The target is a SnoaL-like domain-containing protein.

Target sequence: MPWSRAELEEAFAHYQRTVSRCVELGDWNGFADLFTEDATYVEHAFGDFDGREAIRKWVTRTMSAFPGSRMTAFPANWYVIDEDRGWVICEIDNPMEDPGDGSEHAAANITILHYAGDNLWSREEDAYNPMNFLAAAKKWCRAAEAAGTLPDDAREWLTRMGGQPAA

Starting minibinder: NRRERRFFRGLRKIFRLIREALKNGDEDLALEILEEGYRILEERILGDDDDDDEEEKKDLRAFLIMFYDAQLARIEDEAENR

Predicted starting complex, target first:
Amino acid sequence: MPWSRAELEEAFAHYQRTVSRCVELGDWNGFADLFTEDATYVEHAFGDFDGREAIRKWVTRTMSAFPGSRMTAFPANWYVIDEDRGWVICEIDNPMEDPGDGSEHAAANITILHYAGDNLWSREEDAYNPMNFLAAAKKWCRAAEAAGTLPDDAREWLTRMGGQPAA
Amino acid sequence: NRRERRFFRGLRKIFRLIREALKNGDEDLALEILEEGYRILEERILGDDDDDDEEEKKDLRAFLIMFYDAQLARIEDEAENR
Repeated sequence: MPWSRAELEEAFAHYQRTVSRCVELGDWNGFADLFTEDATYVEHAFGDFDGREAIRKWVTRTMSAFPGSRMTAFPANWYVIDEDRGWVICEIDNPMEDPGDGSEHAAANITILHYAGDNLWSREEDAYNPMNFLAAAKKWCRAAEAAGTLPDDAREWLTRMGGQPAA
Repeated sequence: NRRERRFFRGLRKIFRLIREALKNGDEDLALEILEEGYRILEERILGDDDDDDEEEKKDLRAFLIMFYDAQLARIEDEAENR
């Protein structure tokens, strides 16, 4: 499909603005509207989600809970455009808010987007090392604990993660 | 490392089977797959004789819990919407 580089650039910019808006609102319902009705979202650690409405349920649940709810931005560290395929490939950083001591905690993922025209994407693929995300969240919790600022949602998450010890 | 790769390969098999069951409207099968997959992966974490990596085992178990919770929520959402 021959979309121009300019259209792909603008569509990716629209995607980035939509993500920023979701963060500002604390409401990720609008993120799913970036996708065609039958789009596929491939999450390498948590599974494939088929259709806009499945994407909406996934993203709203995951971004309303720790650690996703405390990620403050999703900047593209770099991106490339494959004009022949209509793809955008990028590295997205996932910085968390300050845990209370000024320390920085983040992990990055690779995102591959397939353009479908009209500011819509037919597929997103997110690939990453899940252990890096876990490590960042745990270190965030330890920093917040040491600073006396560990919030209830993070405390509940940390307790849940440690509640099944090895036998 | 080999333990992590085997673990995540197993996770991917599990969620692909869950996806197929949900596509067929078979939430009972999806739940069965999740419960059996959880048990198998948990046993792999506990049964590994590499004692030097106790922190890695704790981290893999933590991720297994996050995965289980996410898949259970997904299955329940599909059941409620039918």

Every structure and outcome here is a computed prediction, with no experimental confirmation.

## Round 1: Phe63 and Gln71

On the binder's third helix, Phe63 goes to Tyr and Gln71 to Trp. Phe63 lies against target Ala45, Phe46 and Pro130, while Gln71 hydrogen-bonds to the Phe46 backbone. The variant is predicted to bind more weakly than the running best, here the starting design, and is dropped. Tyr63 adds a hydrogen bond to the target's Ala45 backbone, but binder Phe15 loses its packing against target His44, Ala45 and Phe46, which may outweigh that gain.

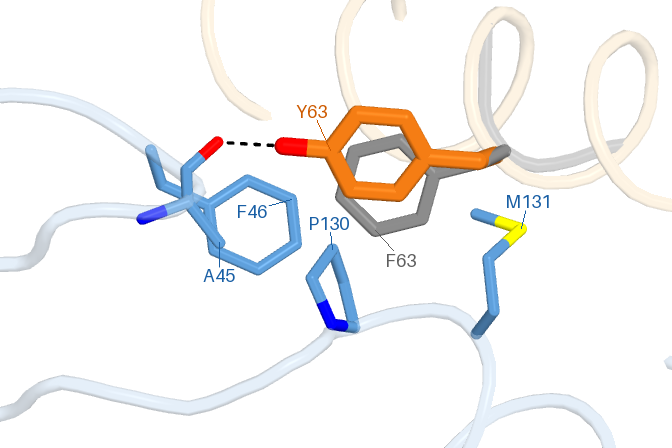
Binder Phe63 (gray) to Tyr (orange), with target Ala45, Phe46, Pro130 and Met131 in blue. These views use one predicted model apiece and draw its polar contacts as dashes; the text follows the consensus of the predictions, so the two can differ.

## Round 2: Leu72 and Ala73

Leu72, which has no persistent target contact, goes to Lys, and Ala73, which rests on target Arg61, goes to Gly. Computed binding improves relative to the running best, and both mutations are carried forward. Gly73 only grazes Arg61, but binder Phe67 now meets target Phe46, and binder Ala70 meets target Trp58. Removing a methyl group may let the helix settle closer, though Lys72 could also contribute.

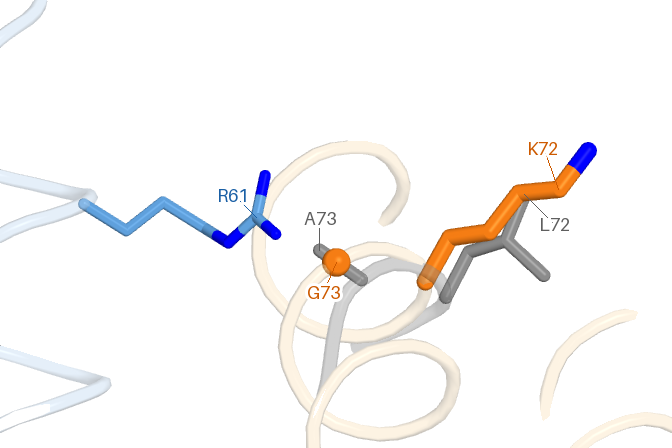
Ala73 to Gly and Leu72 to Lys, with target Arg61.

## Round 3: Lys58 and Met66

Lys58, with no regular partner, goes to Leu, and Met66, which touches target Trp157 and Met161, goes to Val. The modelled grip is looser than before, so the running best stands. Val66 keeps Met161 but trades Trp157 for target Phe46. A short, β-branched side chain may suit this helical site poorly.

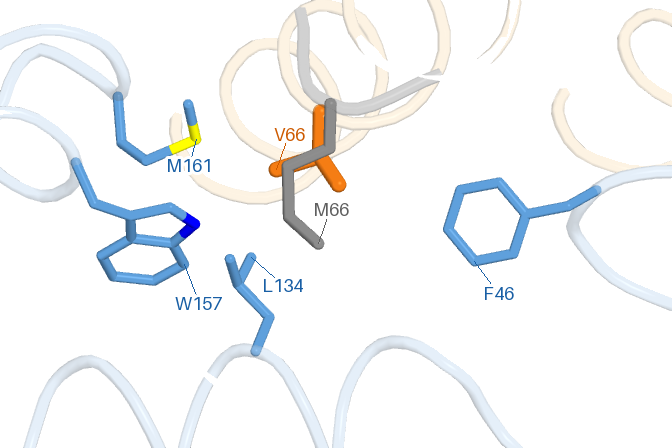
Met66 to Val, with target Phe46, Leu134, Trp157 and Met161.

## Round 4: Asp59 and Asp77

Asp59 goes to Gly and Asp77 to Asn. Asp59 touches target Met131 and Leu134 and forms a salt bridge with Lys138, while Asp77 pairs with target Arg61. The variant is expected to bind far more weakly than the running best and is discarded. It cannot be placed reliably on the target, plausibly because two charge pairs are removed and glycine destabilizes the helix.

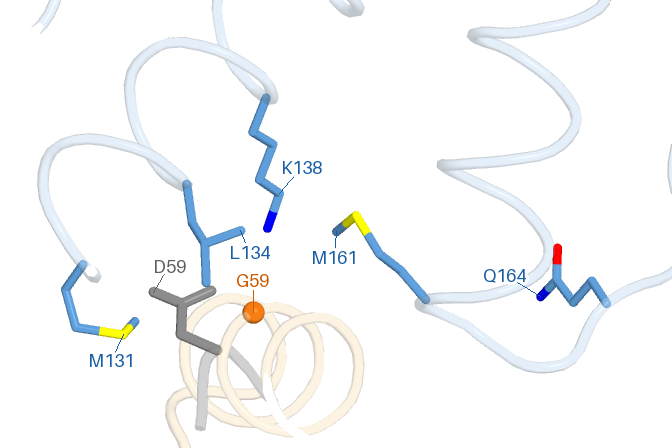
Asp59 to Gly, with target Met131, Leu134 and Lys138.

## Round 5: Arg19, Phe63, Met66 and Gln71

Arg19 goes to His, Phe63 to Trp, Met66 to His and Gln71 to Leu. Arg19, on the first helix, forms salt bridges with target Asp48 and Asp50. Phe63 touches target Ala45, Phe46 and Pro130, Met66 touches target Trp157 and Met161, and Gln71 bonds to the Phe46 backbone. The prediction is improved binding, and this becomes the running best.

His19 hydrogen-bonds to target Asp50, and His66 to target Trp157 while keeping Met161. Trp63 exchanges Ala45 for target Met131, Leu71 packs against Phe46, and binder Arg74 gains target Trp58. More nonpolar cover around Phe46, flanked by hydrogen bonds, is a reasonable explanation, but no single mutation can take the credit.

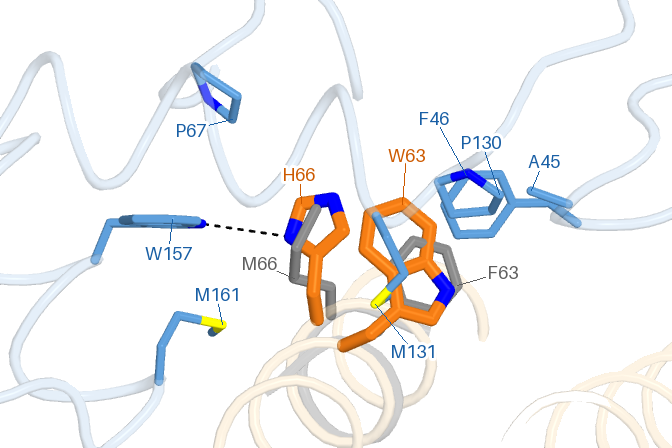
Phe63 to Trp and Met66 to His, with target Phe46, Pro130, Met131, Trp157 and Met161.

## Round 6: Glu4, Phe15, Arg74 and Asn81

Glu4 goes to Ser, Phe15 to Tyr, Arg74 to Glu and Asn81 to Asp. Glu4 brushes target Asn129 and Met131, Phe15 covers target His44 through Gly47, and Asn81 touches target Lys57. Arg74 bonds to the target's Asp48 backbone and lies against Phe49 and Trp58. The predicted grip is looser, and nothing is kept.

Tyr15 adds a bond to the His44 backbone and Asp81 pairs with Lys57, but Glu74 only skims target Phe49 and Arg61. Losing arginine's contacts, along with binder His19's bond to target Asp50, probably outweighs the gains.

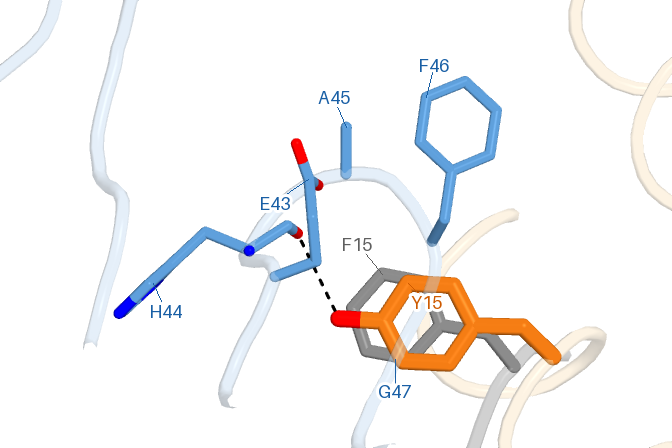
Phe15 to Tyr, with target Glu43 through Gly47.

## Round 7: Phe15 and Ile65

Phe15, lying along target His44 through Gly47, goes to Asn, and Ile65, against target Arg160 and Met161, goes to Thr. The variant is predicted to bind far more weakly than the running best and is dropped. Asn15 makes just a hydrogen bond to the target's Ala45 backbone, and Thr65 hardly reaches Arg160. Packing thins on both helices, so either mutation could be responsible.

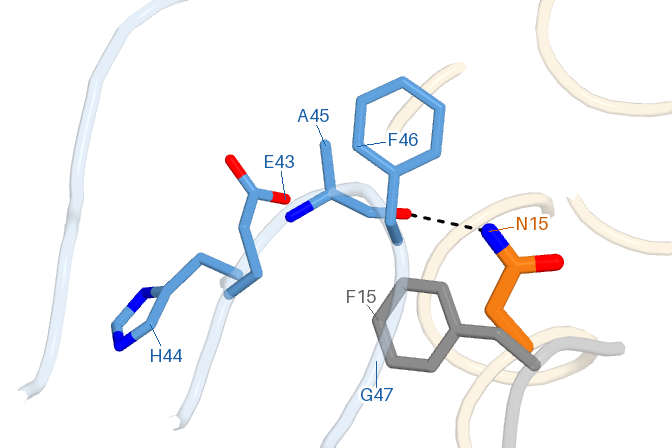
Phe15 to Asn, with target Glu43 through Gly47.

## Round 8: His19, Asp59, Asp77 and Glu78

His19 goes to Trp, Asp59 to Met, Asp77 to Gly and Glu78 to Phe. His19 bonds to target Asp50, the two binder aspartates pair with target Lys138 and Arg61, and Glu78 grazes target Phe49 and Ala54. Computed binding is greatly weakened relative to the running best, which stays. No dependable binding mode emerges. As in round 4, removing both acidic partners is a likely contributor.

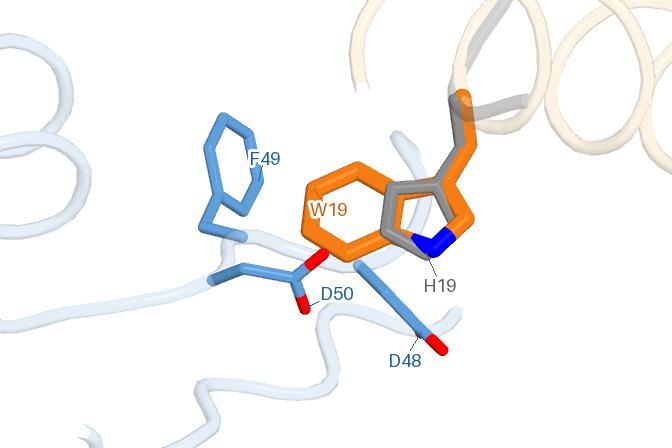
His19 to Trp, laid onto the earlier design's pose, with target Asp48, Phe49 and Asp50.

## Round 9: Phe15, Ile65, His66 and Arg74

Phe15 to Asn and Ile65 to Thr return, joined by His66 to Met and Arg74 to Tyr. On the target, the old residues engage, respectively, His44 through Gly47; Arg160 and Met161; Trp157 and Met161; and Asp48, Phe49 and Trp58. The modelled grip is much looser, and the variant is rejected. Thr65 keeps its neighbors this time and Tyr74 still lies against Phe49 and Trp58. However, Asn15 covers less, and the hydrogen bonds from positions 66 and 74 vanish, so the losses may be cumulative.

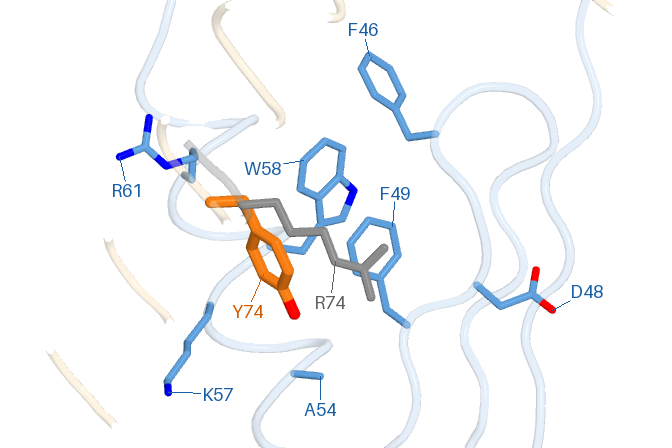
Arg74 to Tyr, with target Asp48, Phe49, Lys57 and Trp58.

## Round 10: Arg74 and Asp77

Arg74 and Asp77 both go to Asn. Arg74 engages target Asp48, Phe49 and Trp58, while Asp77 touches target Lys57 and pairs with Arg61. The variant is expected to bind far more weakly than the running best and is set aside. Its placement is uncertain, but short, neutral asparagine presumably replaces neither arginine's reach nor aspartate's charge.

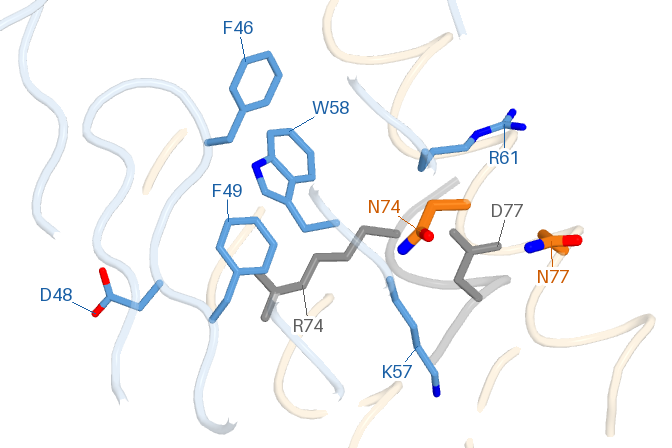
Arg74 to Asn and Asp77 to Asn, with target Asp48, Phe49, Lys57, Trp58 and Arg61.

## Round 11: Glu4 and Phe15

Glu4, just touching target Asn129 and Met131, goes to Asp, and Phe15, over target His44 through Gly47, goes to Met. Computed binding is essentially unchanged, and the running best stays. Asp4 has no lasting contact, while Met15 covers the same stretch as phenylalanine. This suggests that a flexible nonpolar chain can stand in for the ring.

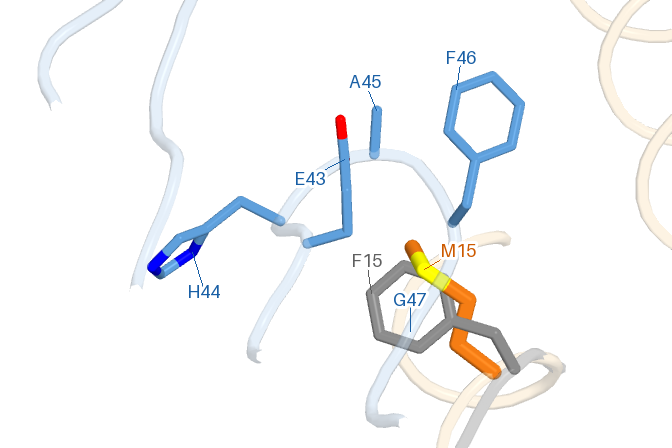
Phe15 to Met, with target Glu43 through Gly47.

## Round 12: Lys23, Glu55, Leu71 and Glu78

Lys23 goes to Asp, Glu55 to Lys, Leu71 to Lys and Glu78 to Asp. Leu71 sits against target Phe46, Lys23 grazes target Asp50, Glu78 grazes target Phe49 and Ala54, and Glu55 has no consistent partner. The predicted grip is much looser, and none is kept. With no reliable complex to inspect, I suspect the charge placed beside Phe46, perhaps compounded by repulsion between Asp23 and target Asp50.

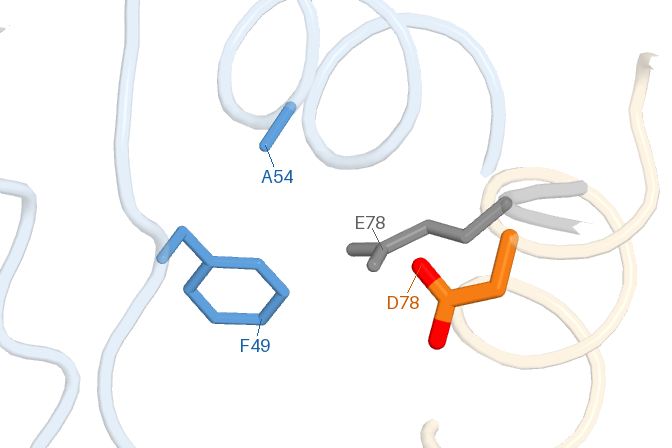
Glu78 to Asp, laid onto the earlier design's pose, with target Phe49 and Ala54.

## Round 13: Phe15, Asp49, His66 and Phe67

Phe15 goes to Asn, binder loop residue Asp49 to Glu, His66 to Met and Phe67 to Trp. Phe15 covers target His44 through Gly47, His66 bonds to target Trp157, Phe67 touches target Phe46, and Asp49 has no stable contact. The variant is predicted to bind on par with the running best, which is retained.

Asn15 bonds to the target's Ala45 backbone and touches Phe46 and Gly47, Met66 touches only target Met161, and Trp67 stays on Phe46. Binder Leu11 and Trp63 gain contact with Ala45, possibly offsetting the lost ring and Trp157 bond.

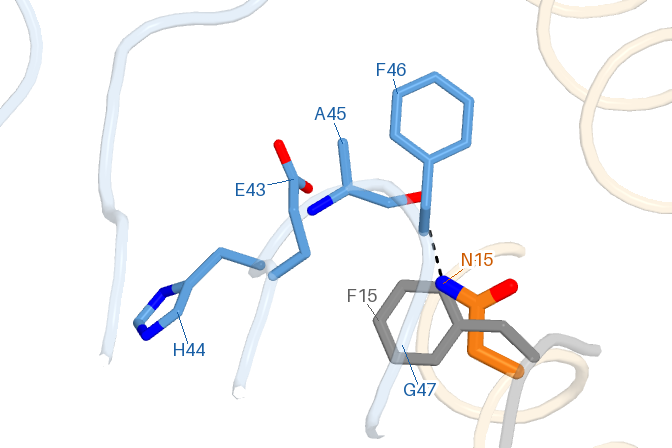
Phe15 to Asn, with target Glu43 through Gly47.

## Round 14: Phe15 and Arg74

Phe15, along target His44 through Gly47, goes to Leu, and Arg74, against target Asp48, Phe49 and Trp58, goes to Glu. Computed binding is sharply weakened relative to the running best, so both are dropped. Leu15 reaches only target Phe46 and Gly47, and Glu74 only Phe49. Both sites lose contact, and an acid near target Asp48 may also be unfavorable.

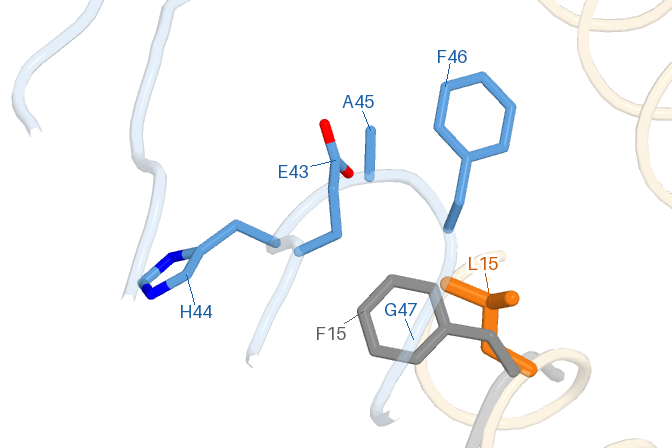
Phe15 to Leu, with target Glu43 through Gly47.

## Round 15: Phe15, Ala70, Leu71 and Glu78

Phe15 goes to Ser, Ala70 to Leu, Leu71 to Trp and Glu78 to Pro. The first three all touch target Phe46, Ala70 also meets target Trp58, and Glu78 skims target Phe49 and Ala54. The modelled grip is far looser, and the variant is discarded. No convincing arrangement emerges. Crowding at 70 and 71, lost cover at 15 and proline in a helix are all plausible causes.

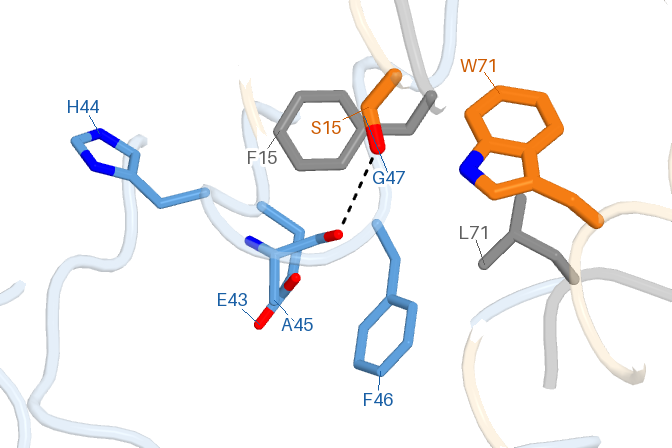
Phe15 to Ser and Leu71 to Trp, with target Glu43 through Gly47.

## Round 16: Phe15 and His66

Phe15, over target His44 through Gly47, goes to Asn, and His66, against target Trp157 and Met161, goes to Gln. The variant is expected to bind more weakly than the running best and is not kept. Asn15 sits as in round 13, and Gln66 retains Met161 without bonding to Trp157. Met66 or Trp67 may have supplied compensation in that round that is missing here.

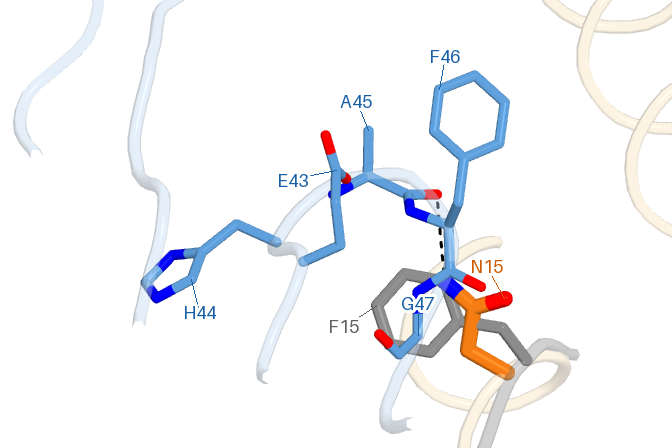
Phe15 to Asn, with target Glu43 through Gly47.

## Round 17: Phe15 and Leu60

Phe15, on target His44 through Gly47, goes to Met, and Leu60, on target Met131, goes to Trp. Predicted binding is greatly weakened relative to the running best, which stands. Trp60 still touches Met131, but binder Phe8 loses it, Met15 reaches only target Phe46 and Gly47, and binder Leu71 leaves Phe46. Since Met15 is tolerated in round 11, the bulky Trp60 probably displaces the surrounding packing.

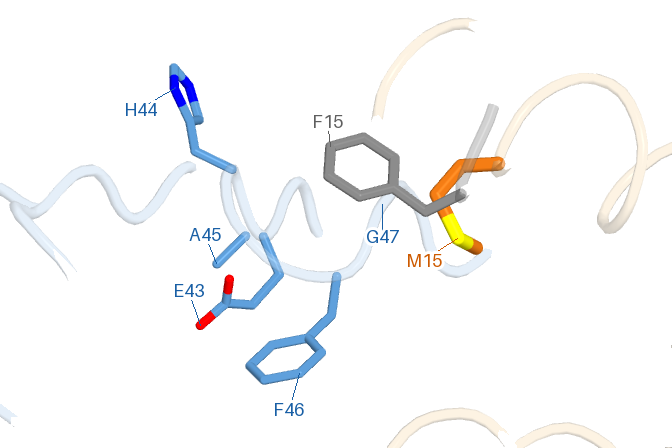
Phe15 to Met, with target Glu43 through Gly47.

## Round 18: Glu4 and Ile65

Glu4, lightly touching target Asn129 and Met131, goes to Val, and Ile65, against target Arg160 and Met161, goes to Gly. The computed grip is much looser, and the variant is dropped. It has no trustworthy placement. Gly65 is the likelier cause, since it removes a packing side chain and favors helix poorly, although Val4 is not tested alone.

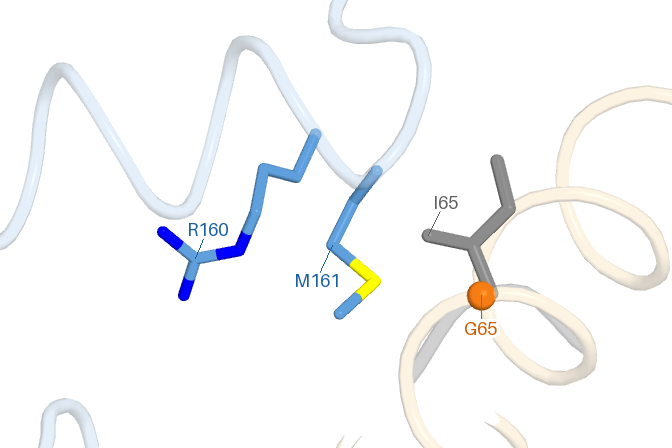
Ile65 to Gly, with target Arg160 and Met161.

## What this target wants

The overall best is the round 5 design, which has a confidently modelled interface and is predicted to bind better than the start. It carries Arg19 to His, Phe63 to Trp, Met66 to His, Gln71 to Leu, Leu72 to Lys and Ala73 to Gly.

Final sequence: NRRERRFFRGLRKIFRLIHEALKNGDEDLALEILEEGYRILEERILGDDDDDDEEEKKDLRAWLIHFYDALKGRIEDEAENR

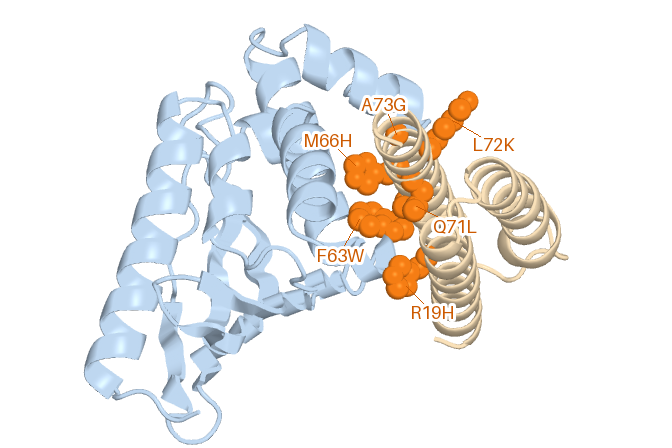
The final complex, with the target pale blue, the binder pale orange and side chains that differ from the start as orange spheres.

The predictions favor a nonpolar cluster around target Phe46, built from binder Phe15, Trp63, Phe67, a small Ala70 and Leu71. Position 15 also accepts methionine, whereas asparagine holds level in only one combination. Binder Phe8 and Leu60 extend the packing to target Met131, and binder Ala62 and Ile65 to target Met161.

Around that core they favor matched polar partners: His19 for target Asp50, His66 for target Trp157, and acids at 59, 69 and 77 for target Lys138, Arg160 and Arg61, although position 69 is never varied. A minimal Gly73 sits beside the long Arg74, which reaches the target's Asp48 backbone, Phe49 and Trp58.

They disfavor removing the acids at 59 and 77, replacing Arg74, shrinking Ile65, adding bulk at 60 or 70, and putting lysine or tryptophan at 71. Because every round combines mutations, each of these preferences remains an inference.